Fitting a nanobody to 4a-hydroxytetrahydrobiopterin dehydratase

How can a binder cover exposed nonpolar groups without stranding the charges beside them? This site on 4a-hydroxytetrahydrobiopterin dehydratase from Paracoccaceae mixes proline and valine with aspartate and arginine across loops, strands and a helical stretch. All structures and binding outcomes here come from a computational model, and none has been measured.

Target sequence: MTAVCLPCSEATPRLVPDDCRARMGGLHSDWVLDPAATCITRSFAFKGFAKPVQLANLCAWYAEKSGHHPDIAFGWGYARVTYTTHEIGGLSEVDFATAEGLDRLLA

Starting nanobody: QVQLQESGGGLVQAGGSLRLSCAASGNTSSIDSDGWYRQAPGKEREFVAGIKGGRTAYADSVKGRFTISRDNAKNTVYLQMNSLKPEDTAVYYCAAFTIRYVKIYWGQGTQVTVSS

Computed backbone of the complex, before any changes:
């Protein structure tokens, strides 16, 4: 598993929305780019609560290893993972690289 | 469900201004970000402007001429369009994203026509 970033900062290059849209093709089809091109989000459906908790823990572990942390939400029947680069209020290369790495981990 | 309704389109001469509005109704507290897109005849729908939490982004072709803003009390997003050019002629669509449901809602569109 490849570490995906140096720590992001206000100087981290922001991807323009057309570039974000183009890069969605390299991700699992369940990732959704918001219309403001500020984040990418994937929702997972499960039965029960145990698998959502397991996914959340996996994503937390992966975030520590990769150095780029998503927002993670979960509850009975679902988990949701959102990548963004908070320092710039938008998306950067690291968001897409990290999401791609998560896709490989879950494949 | 979120319903979006655009208004404010019309015919305007080059160099003129228009302000588009996008009123949201339904489960509006679930909206996390908003955007404006446009589609000219024979072209793909393209990004114009986006807003989330006070931060904005613009397509290069409109930067400096268009301003997106949001009135949270009215659940309405605006696109102020100044220095309009004939190439801005398109149907303009507003969009809203709900992160909880991972869903994008679209308005029906409003026509903007810029004549020389």
């Amino acid at each position: 598993m490849t570490a995906v970033c140096l720590p992001c900062s206000e100087a981290t290059p922001r991807l323009v929305p057309d570039d974000c849209r183009a890069r969605m093709g390299g991700l699992h089809s369940d990732w959704v780019l918001d219309p403001a091109a500020t984040c990418i989000t994937r929702s997972f459906a499960f039965k029960g609560f145990a698998k959502p908790v397991q996914l959340a823990n996996l994503c937390a572990w992966y975030a520590e290893k990769s150095g780029h942390h998503p927002d993670i939400a979960f509850g009975w029947g679902y988990a949701r993972v959102t990548y963004t680069t908070h320092e710039i209020g938008g998306l950067s290369e690291v968001d897409f690289a990290t999401a791609e790495g998560l896709d490989r981990l879950l494949a | 469900q979120v319903q979006l309704q655009e208004s404010g389109g019309g015919l305007v001469q080059a160099g003129g201004s228009l302000r588009l509005s996008c009123a949201a109704s339904g489960n509006t507290s679930s909206i996390d970000s908003d955007g404006w897109y446009r589609q000219a005849p024979g072209k793909e729908r393209e990004f114009v402007a986006g807003i989330k939490g006070g931060r904005t982004a613009y397509a290069d072709s409109v930067k400096g001429r268009f301003t997106i803003s949001r009135d949270n009390a009215k659940n309405t997003v605006y696109l102020q369009m100044n220095s309009l050019k004939p190439e801005d002629t398109a149907v303009y669509y507003c969009a809203a994203f709900t992160i909880r449901y991972v869903k994008i809602y679209w308005g029906q569109g409003t026509q903007v026509t810029v004549s020389s």

Numbering is sequential along each chain, without an antibody scheme. Initially, the nanobody's Tyr37, Ala95, Phe97 and Ile104 gather around target Pro35, while its Val102 rests on neighboring strands. Each variant is built on and compared with the running best, at first the starting design.

1. What happens with Ser33Met in the binder's CDR1? Prediction: This change is expected to diminish binding greatly. Serine hydrogen-bonds to target Asp34, whereas the methionine variant cannot be placed reliably. Losing the hydroxyl and adding bulk may both matter. The starting design remains the running best.

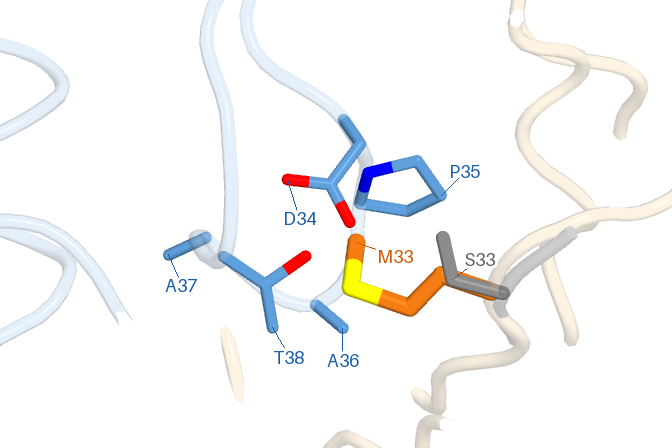
Ser33Met is overlaid on the earlier pose near target Asp34 to Thr38, with the old side chain gray, the new one orange and target residues blue. These views use one predicted model apiece and draw its polar contacts as dashes; the discussion ignores those that don't recur across predictions.

2. How does Ser33Tyr fare together with Arg55Asn in CDR2? Prediction: The pair sharply diminishes predicted binding and is dropped. Beforehand, serine bonds to target Asp34 and arginine lies against target Gly89; afterward, no dependable complex emerges. Tyrosine's hydroxyl may reach too far to replace serine's, but either change could be responsible.

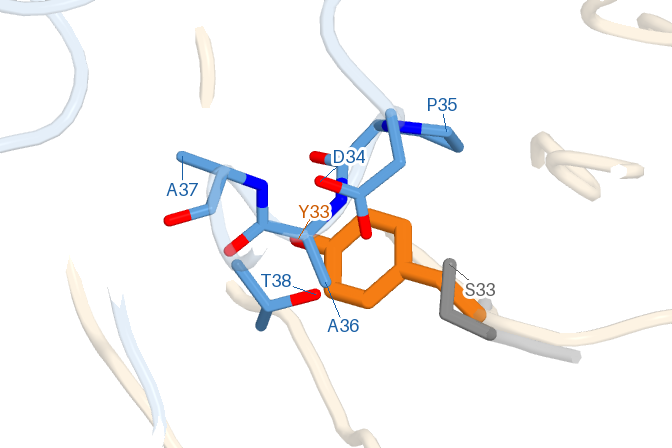
Ser33Tyr is overlaid on the earlier pose near target Asp34 to Thr38.

3. What does Phe97Met do in CDR3? Prediction: It is expected to boost binding greatly, and this variant becomes the running best. Phenylalanine contacts target Val32, Asp34 and Pro35, and methionine retains Asp34 and Pro35. Binder Ser33 now also nestles against target Asp34 and hydrogen-bonds to the backbone of target Ala36. A flexible chain may let this loop sit more snugly than a rigid ring does. The gain comes despite binder Glu46 approaching like-charged target Asp18, and binder Lys52 and Ile99 losing their packing with target Thr38 and Thr82, respectively.

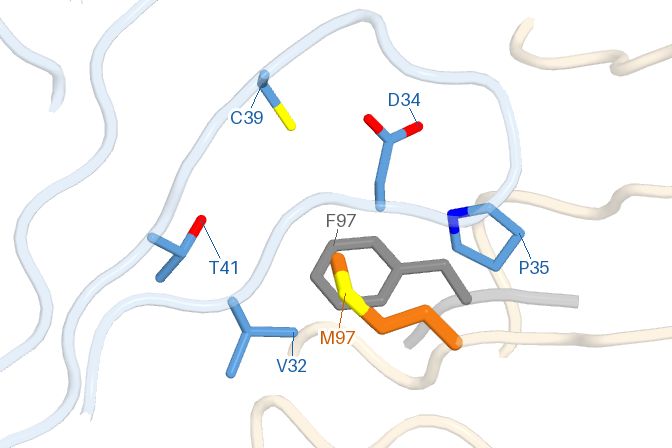
Phe97Met is shown with target Val32, Asp34 and Pro35.

4. What follows from combining Ser33Gly with Lys52Arg in CDR2? Prediction: Modelled binding is greatly diminished, so neither is kept. Serine bonds to target Asp34 and Ala36, while lysine only grazes that loop. The variant's position is uncertain. Removing serine's hydroxyl is a plausible cause, although the arginine's effect is not isolated.

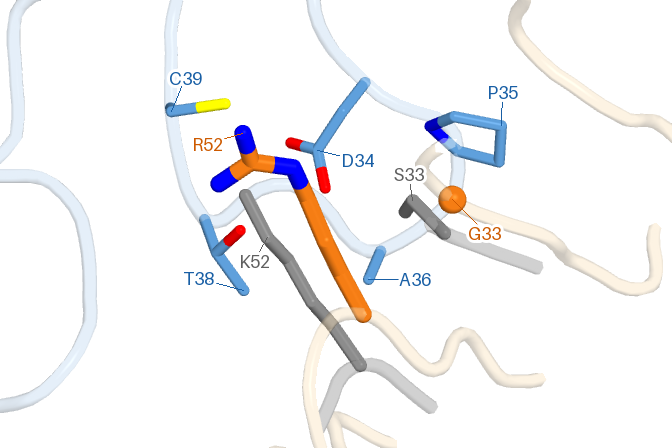
Lys52Arg and Ser33Gly appear with target Asp34, Ala36 and Thr38.

5. What about Asp34Asn in the binder's own CDR1? Prediction: Binding is expected to stay about the same, and the running best stands. Both side chains merely brush target Pro35 and Ala36, which suggests that the negative charge contributes little here.

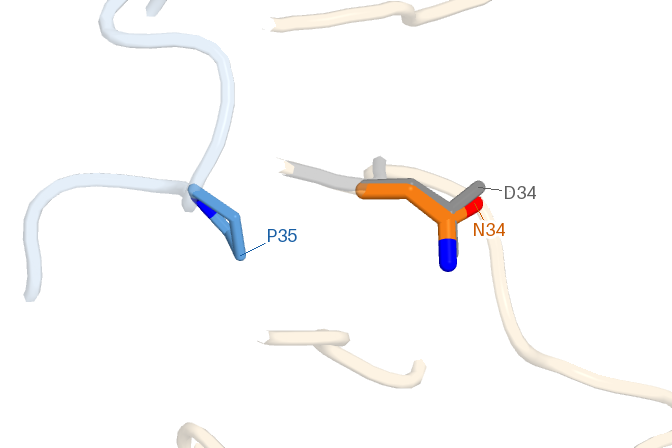
Binder Asp34Asn is shown beside target Pro35.

6. And if binder Asp34Asn comes with Ser33Thr? Prediction: Together they are expected to diminish binding severely and are discarded. Serine's hydrogen bonds to target Asp34 and Ala36 give way to an unresolved arrangement. Since Asp34Asn alone is neutral, threonine is the likely cause. It retains a hydroxyl, but its extra methyl may crowd the loop or misdirect that hydroxyl.

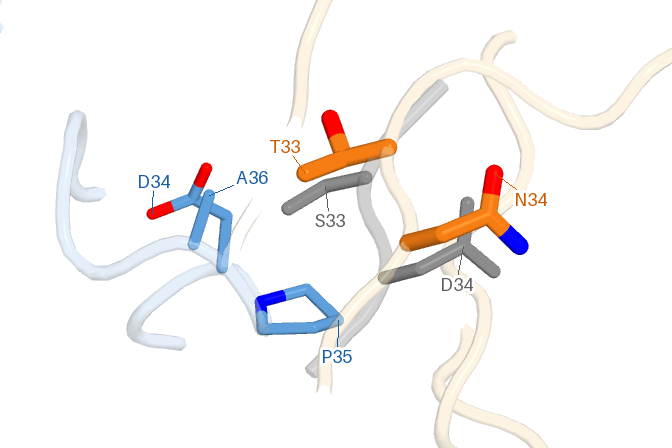
Binder Ser33Thr and Asp34Asn appear with target Asp34, Pro35 and Ala36.

7. How does the design respond to Ile99Phe in CDR3? Prediction: Computed binding is essentially unchanged, and isoleucine stays. Like isoleucine, the ring has only marginal contact with target Arg80, so its extra nonpolar surface apparently goes unused.

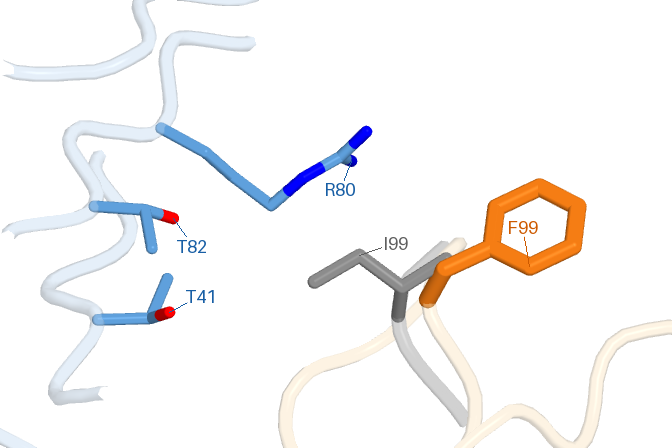
Ile99Phe is shown with target Thr41, Arg80 and Thr82.

8. What does the same substitution do farther along CDR3, as Ile104Phe? Prediction: Here it greatly diminishes predicted binding and is rejected. Isoleucine fits against target Val32 and Pro35, but with phenylalanine the model finds no convincing placement. The ring is probably too large for this space.

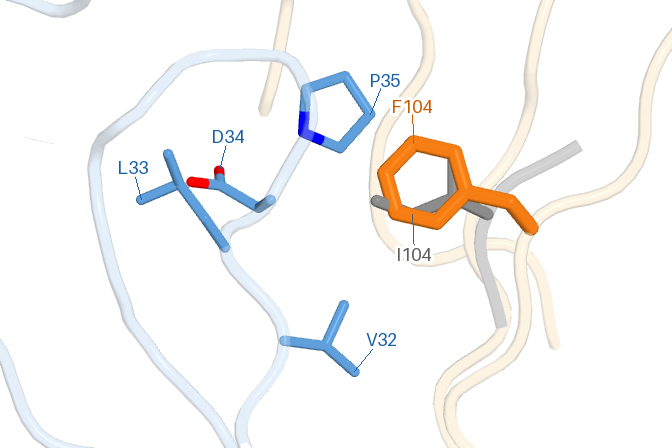
Ile104Phe is shown with target Val32 to Pro35.

9. What is the effect of Ala95Phe at the base of CDR3? Prediction: Binding is expected to diminish steeply, so alanine remains. Its methyl group sits against target Pro35, and the variant yields no trustworthy complex. A much larger side chain may hold the proline away from its other partners.

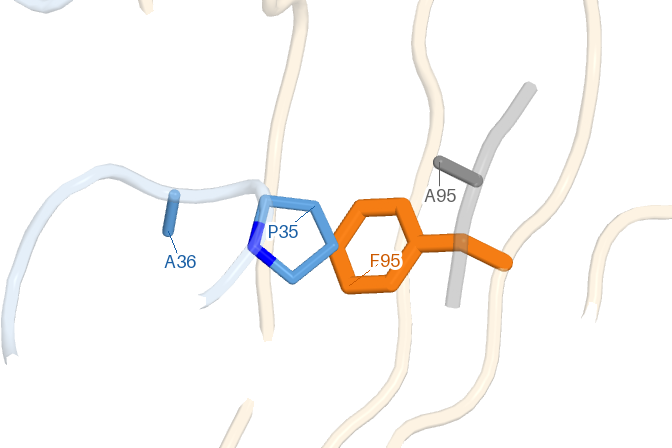
Ala95Phe is shown with target Pro35 and Ala36.

10. What comes of Ala57Asp in CDR2 plus Ile104Val? Prediction: The combination is expected to boost binding and becomes the running best. Where alanine scarcely reaches target Arg14, aspartate forms a salt bridge. Valine keeps contact with target Pro35 but gives up Val32, which binder Met97 now meets. Charge pairing and redistributed packing could both help, and neither change can take sole credit.

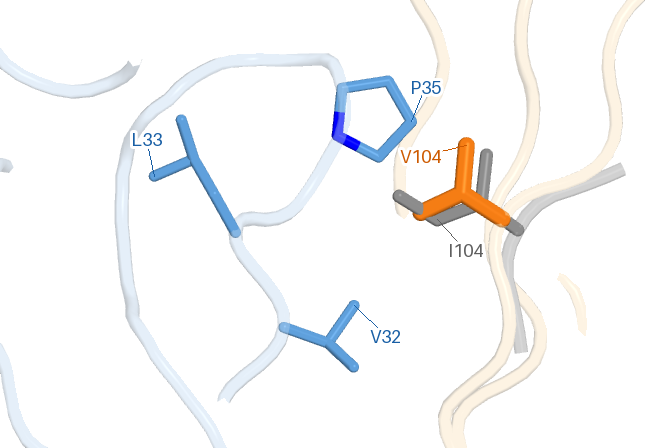
Ile104Val is shown with target Val32, Leu33 and Pro35.

11. How does Ile99Glu fare? Prediction: It leaves modelled binding about level and is not adopted. Isoleucine skims target Arg80, while glutamate finds no lasting partner despite its complementary charge. Binder Met97 also loses contact with target Val32. Simply placing an acid near an arginine does not ensure a salt bridge.

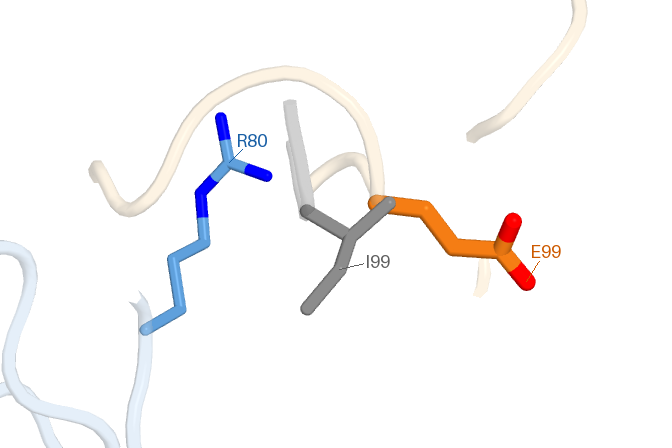
Ile99Glu is shown with target Arg80.

12. What happens when Ser33Tyr accompanies Ile99Trp? Prediction: These changes are expected to diminish binding greatly, and both are dropped. Serine's bonds to target Asp34 and Ala36 and isoleucine's glancing contact with target Arg80 are replaced by an uncertain fit. Position 99 tolerates other substitutions, so suspicion falls on tyrosine, although tryptophan is untested alone.

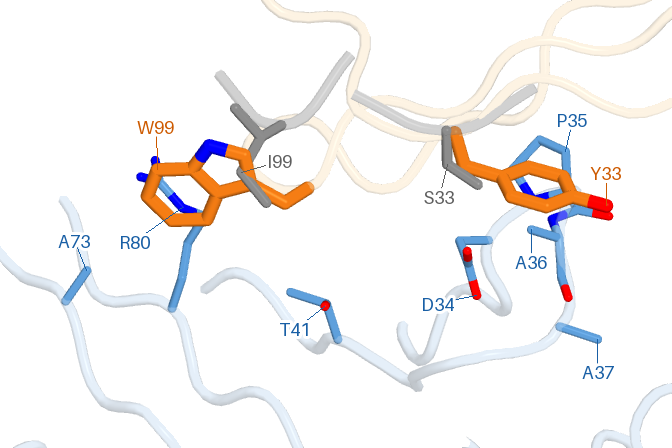
Ser33Tyr and Ile99Trp are overlaid on the earlier pose with target Asp34, Pro35, Thr41 and Arg80.

13. What about binder Asp34Val with Arg100Tyr in CDR3? Prediction: There is little difference in computed binding, and the running best holds. Valine, like aspartate, hardly engages target Pro35 and Ala36. Tyr100 makes a backbone hydrogen bond to target Arg80, which arginine only grazed. Binder Lys52 gains packing and a hydrogen bond with target Thr38, while binder Val102 loses target Ser43. These shifts may offset one another.

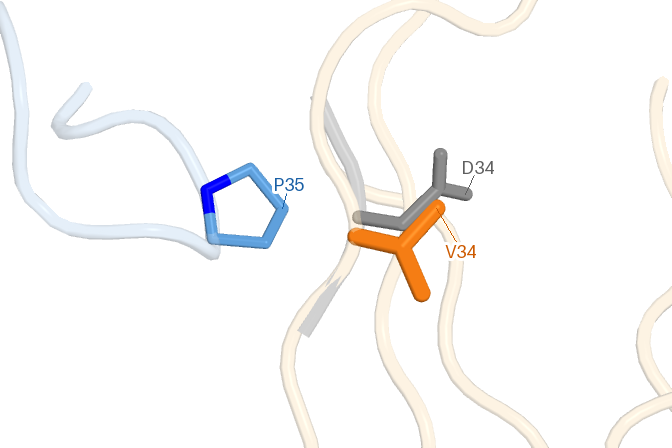
Binder Asp34Val is shown beside target Pro35.

14. What does Val102Leu do in CDR3? Prediction: Leucine is expected to diminish binding greatly, so valine stays. Valine lies against target Val32, Thr41, Ser43 and Arg80. Leucine keeps all but Arg80, and binder Met97 loses target Val32. The longer, differently branched chain may disturb a close fit, though these modest contact losses do not fully explain so large a drop.

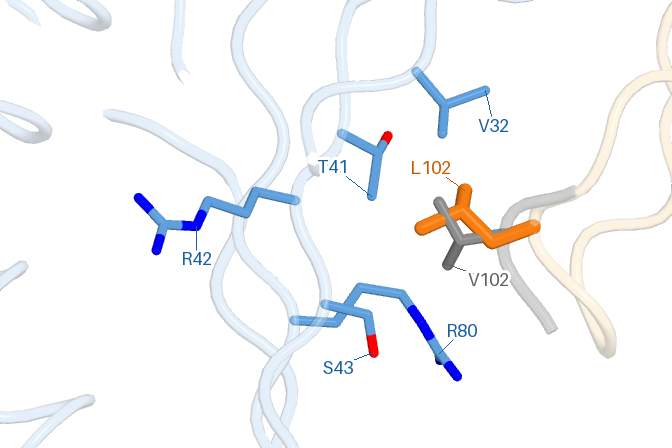
Val102Leu is shown with target Val32, Thr41, Ser43 and Arg80.

15. How do Arg55Tyr and Val104Pro act together? Prediction: Expected binding is sharply diminished, and the pair is set aside. In the running best, arginine sits near like-charged target Arg14 and valine touches target Pro35. The variant has no reliable docking geometry. Proline restricts the backbone and lacks an amide hydrogen, so it may distort CDR3, but this pair alone cannot assign blame.

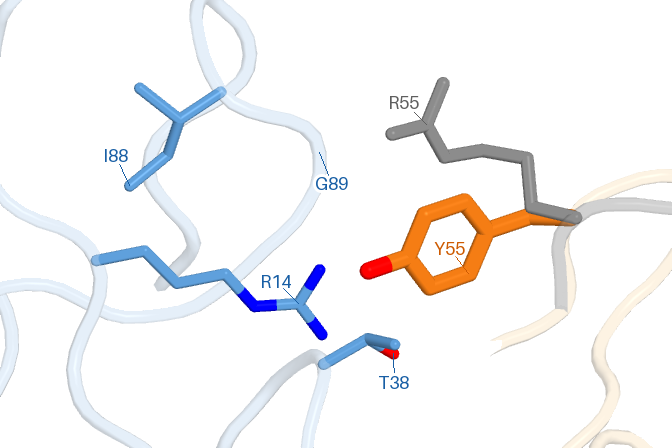
Arg55Tyr is overlaid on the earlier pose with target Arg14, Thr38, Ile88 and Gly89.

16. What does Arg55Tyr do alone? Prediction: Modelled binding holds roughly steady, and arginine is retained. Tyrosine replaces the like-charge encounter with a hydrogen bond to target Arg14 and rests against target Thr38 and Gly89. The contacts do not explain why this brings no gain. The result does implicate Val104Pro in the previous variant's loss.

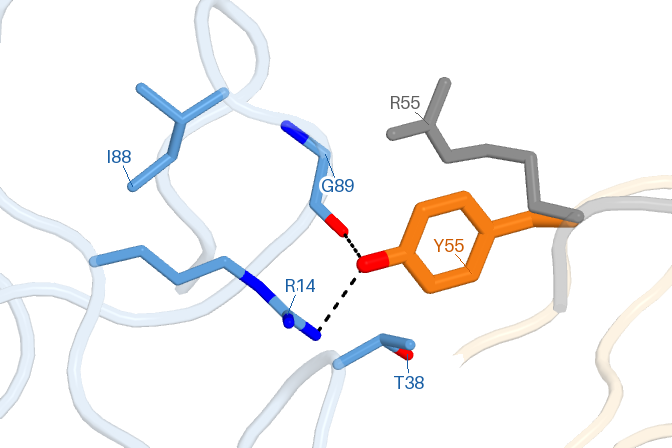
Arg55Tyr is shown with target Arg14, Thr38, Ile88 and Gly89.

17. What is the effect of Ser33Asn? Prediction: It is expected to diminish binding, and serine stays. Asparagine contacts target Asp34, Pro35 and Ala36 and preserves the bond to the Ala36 backbone, but lacks serine's hydrogen bond to Asp34. That loss may outweigh a new bond from binder Arg55 to the backbone of target Ile88.

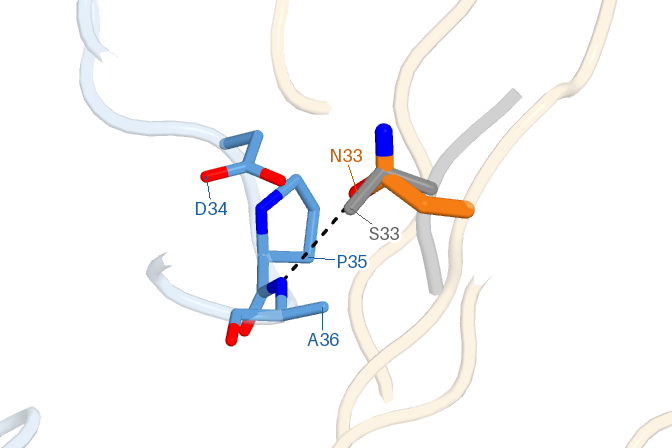
Ser33Asn is shown with target Asp34, Pro35 and Ala36.

The best design overall is variant 10, carrying Ala57Asp, Phe97Met and Ile104Val. Together these changes are predicted to boost binding greatly over the start, with a confidently modelled interface.

Final nanobody: QVQLQESGGGLVQAGGSLRLSCAASGNTSSIDSDGWYRQAPGKEREFVAGIKGGRTDYADSVKGRFTISRDNAKNTVYLQMNSLKPEDTAVYYCAAMTIRYVKVYWGQGTQVTVSS

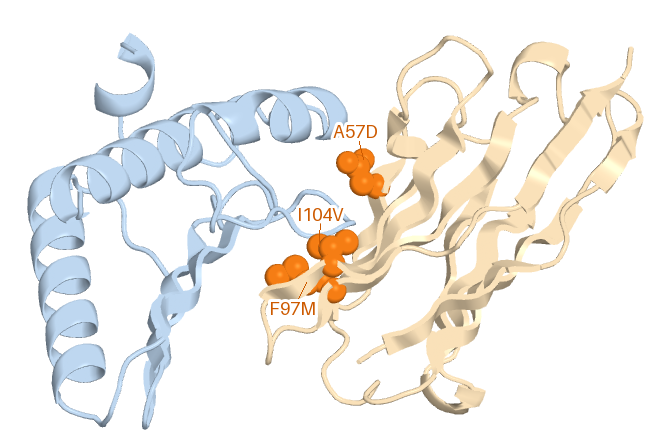
The whole final complex shows the target in pale blue and the binder in pale orange, with side chains that differ from the start as orange spheres.

The predictions favor a close fit around the target loop from Val32 to Ala36. On the binder, that means serine at 33 to hydrogen-bond with target Asp34 and Ala36, small alanine at 95, flexible methionine at 97, and a compact aliphatic residue at 104. Binder Val102 covers the adjacent strands, while framework Tyr37 meets target Arg21 and Pro35, and framework Phe47 meets target Pro17 and Ala36. Aspartate at binder position 57 complements target Arg14, though its benefit is seen only alongside Val104.

Binder positions 34, 55, 99 and 100 accept some substitutions without predicted gain. The predictions argue against replacing Ser33, placing phenylalanine at 95, 97 or 104, lengthening Val102 to leucine, or introducing proline at 104.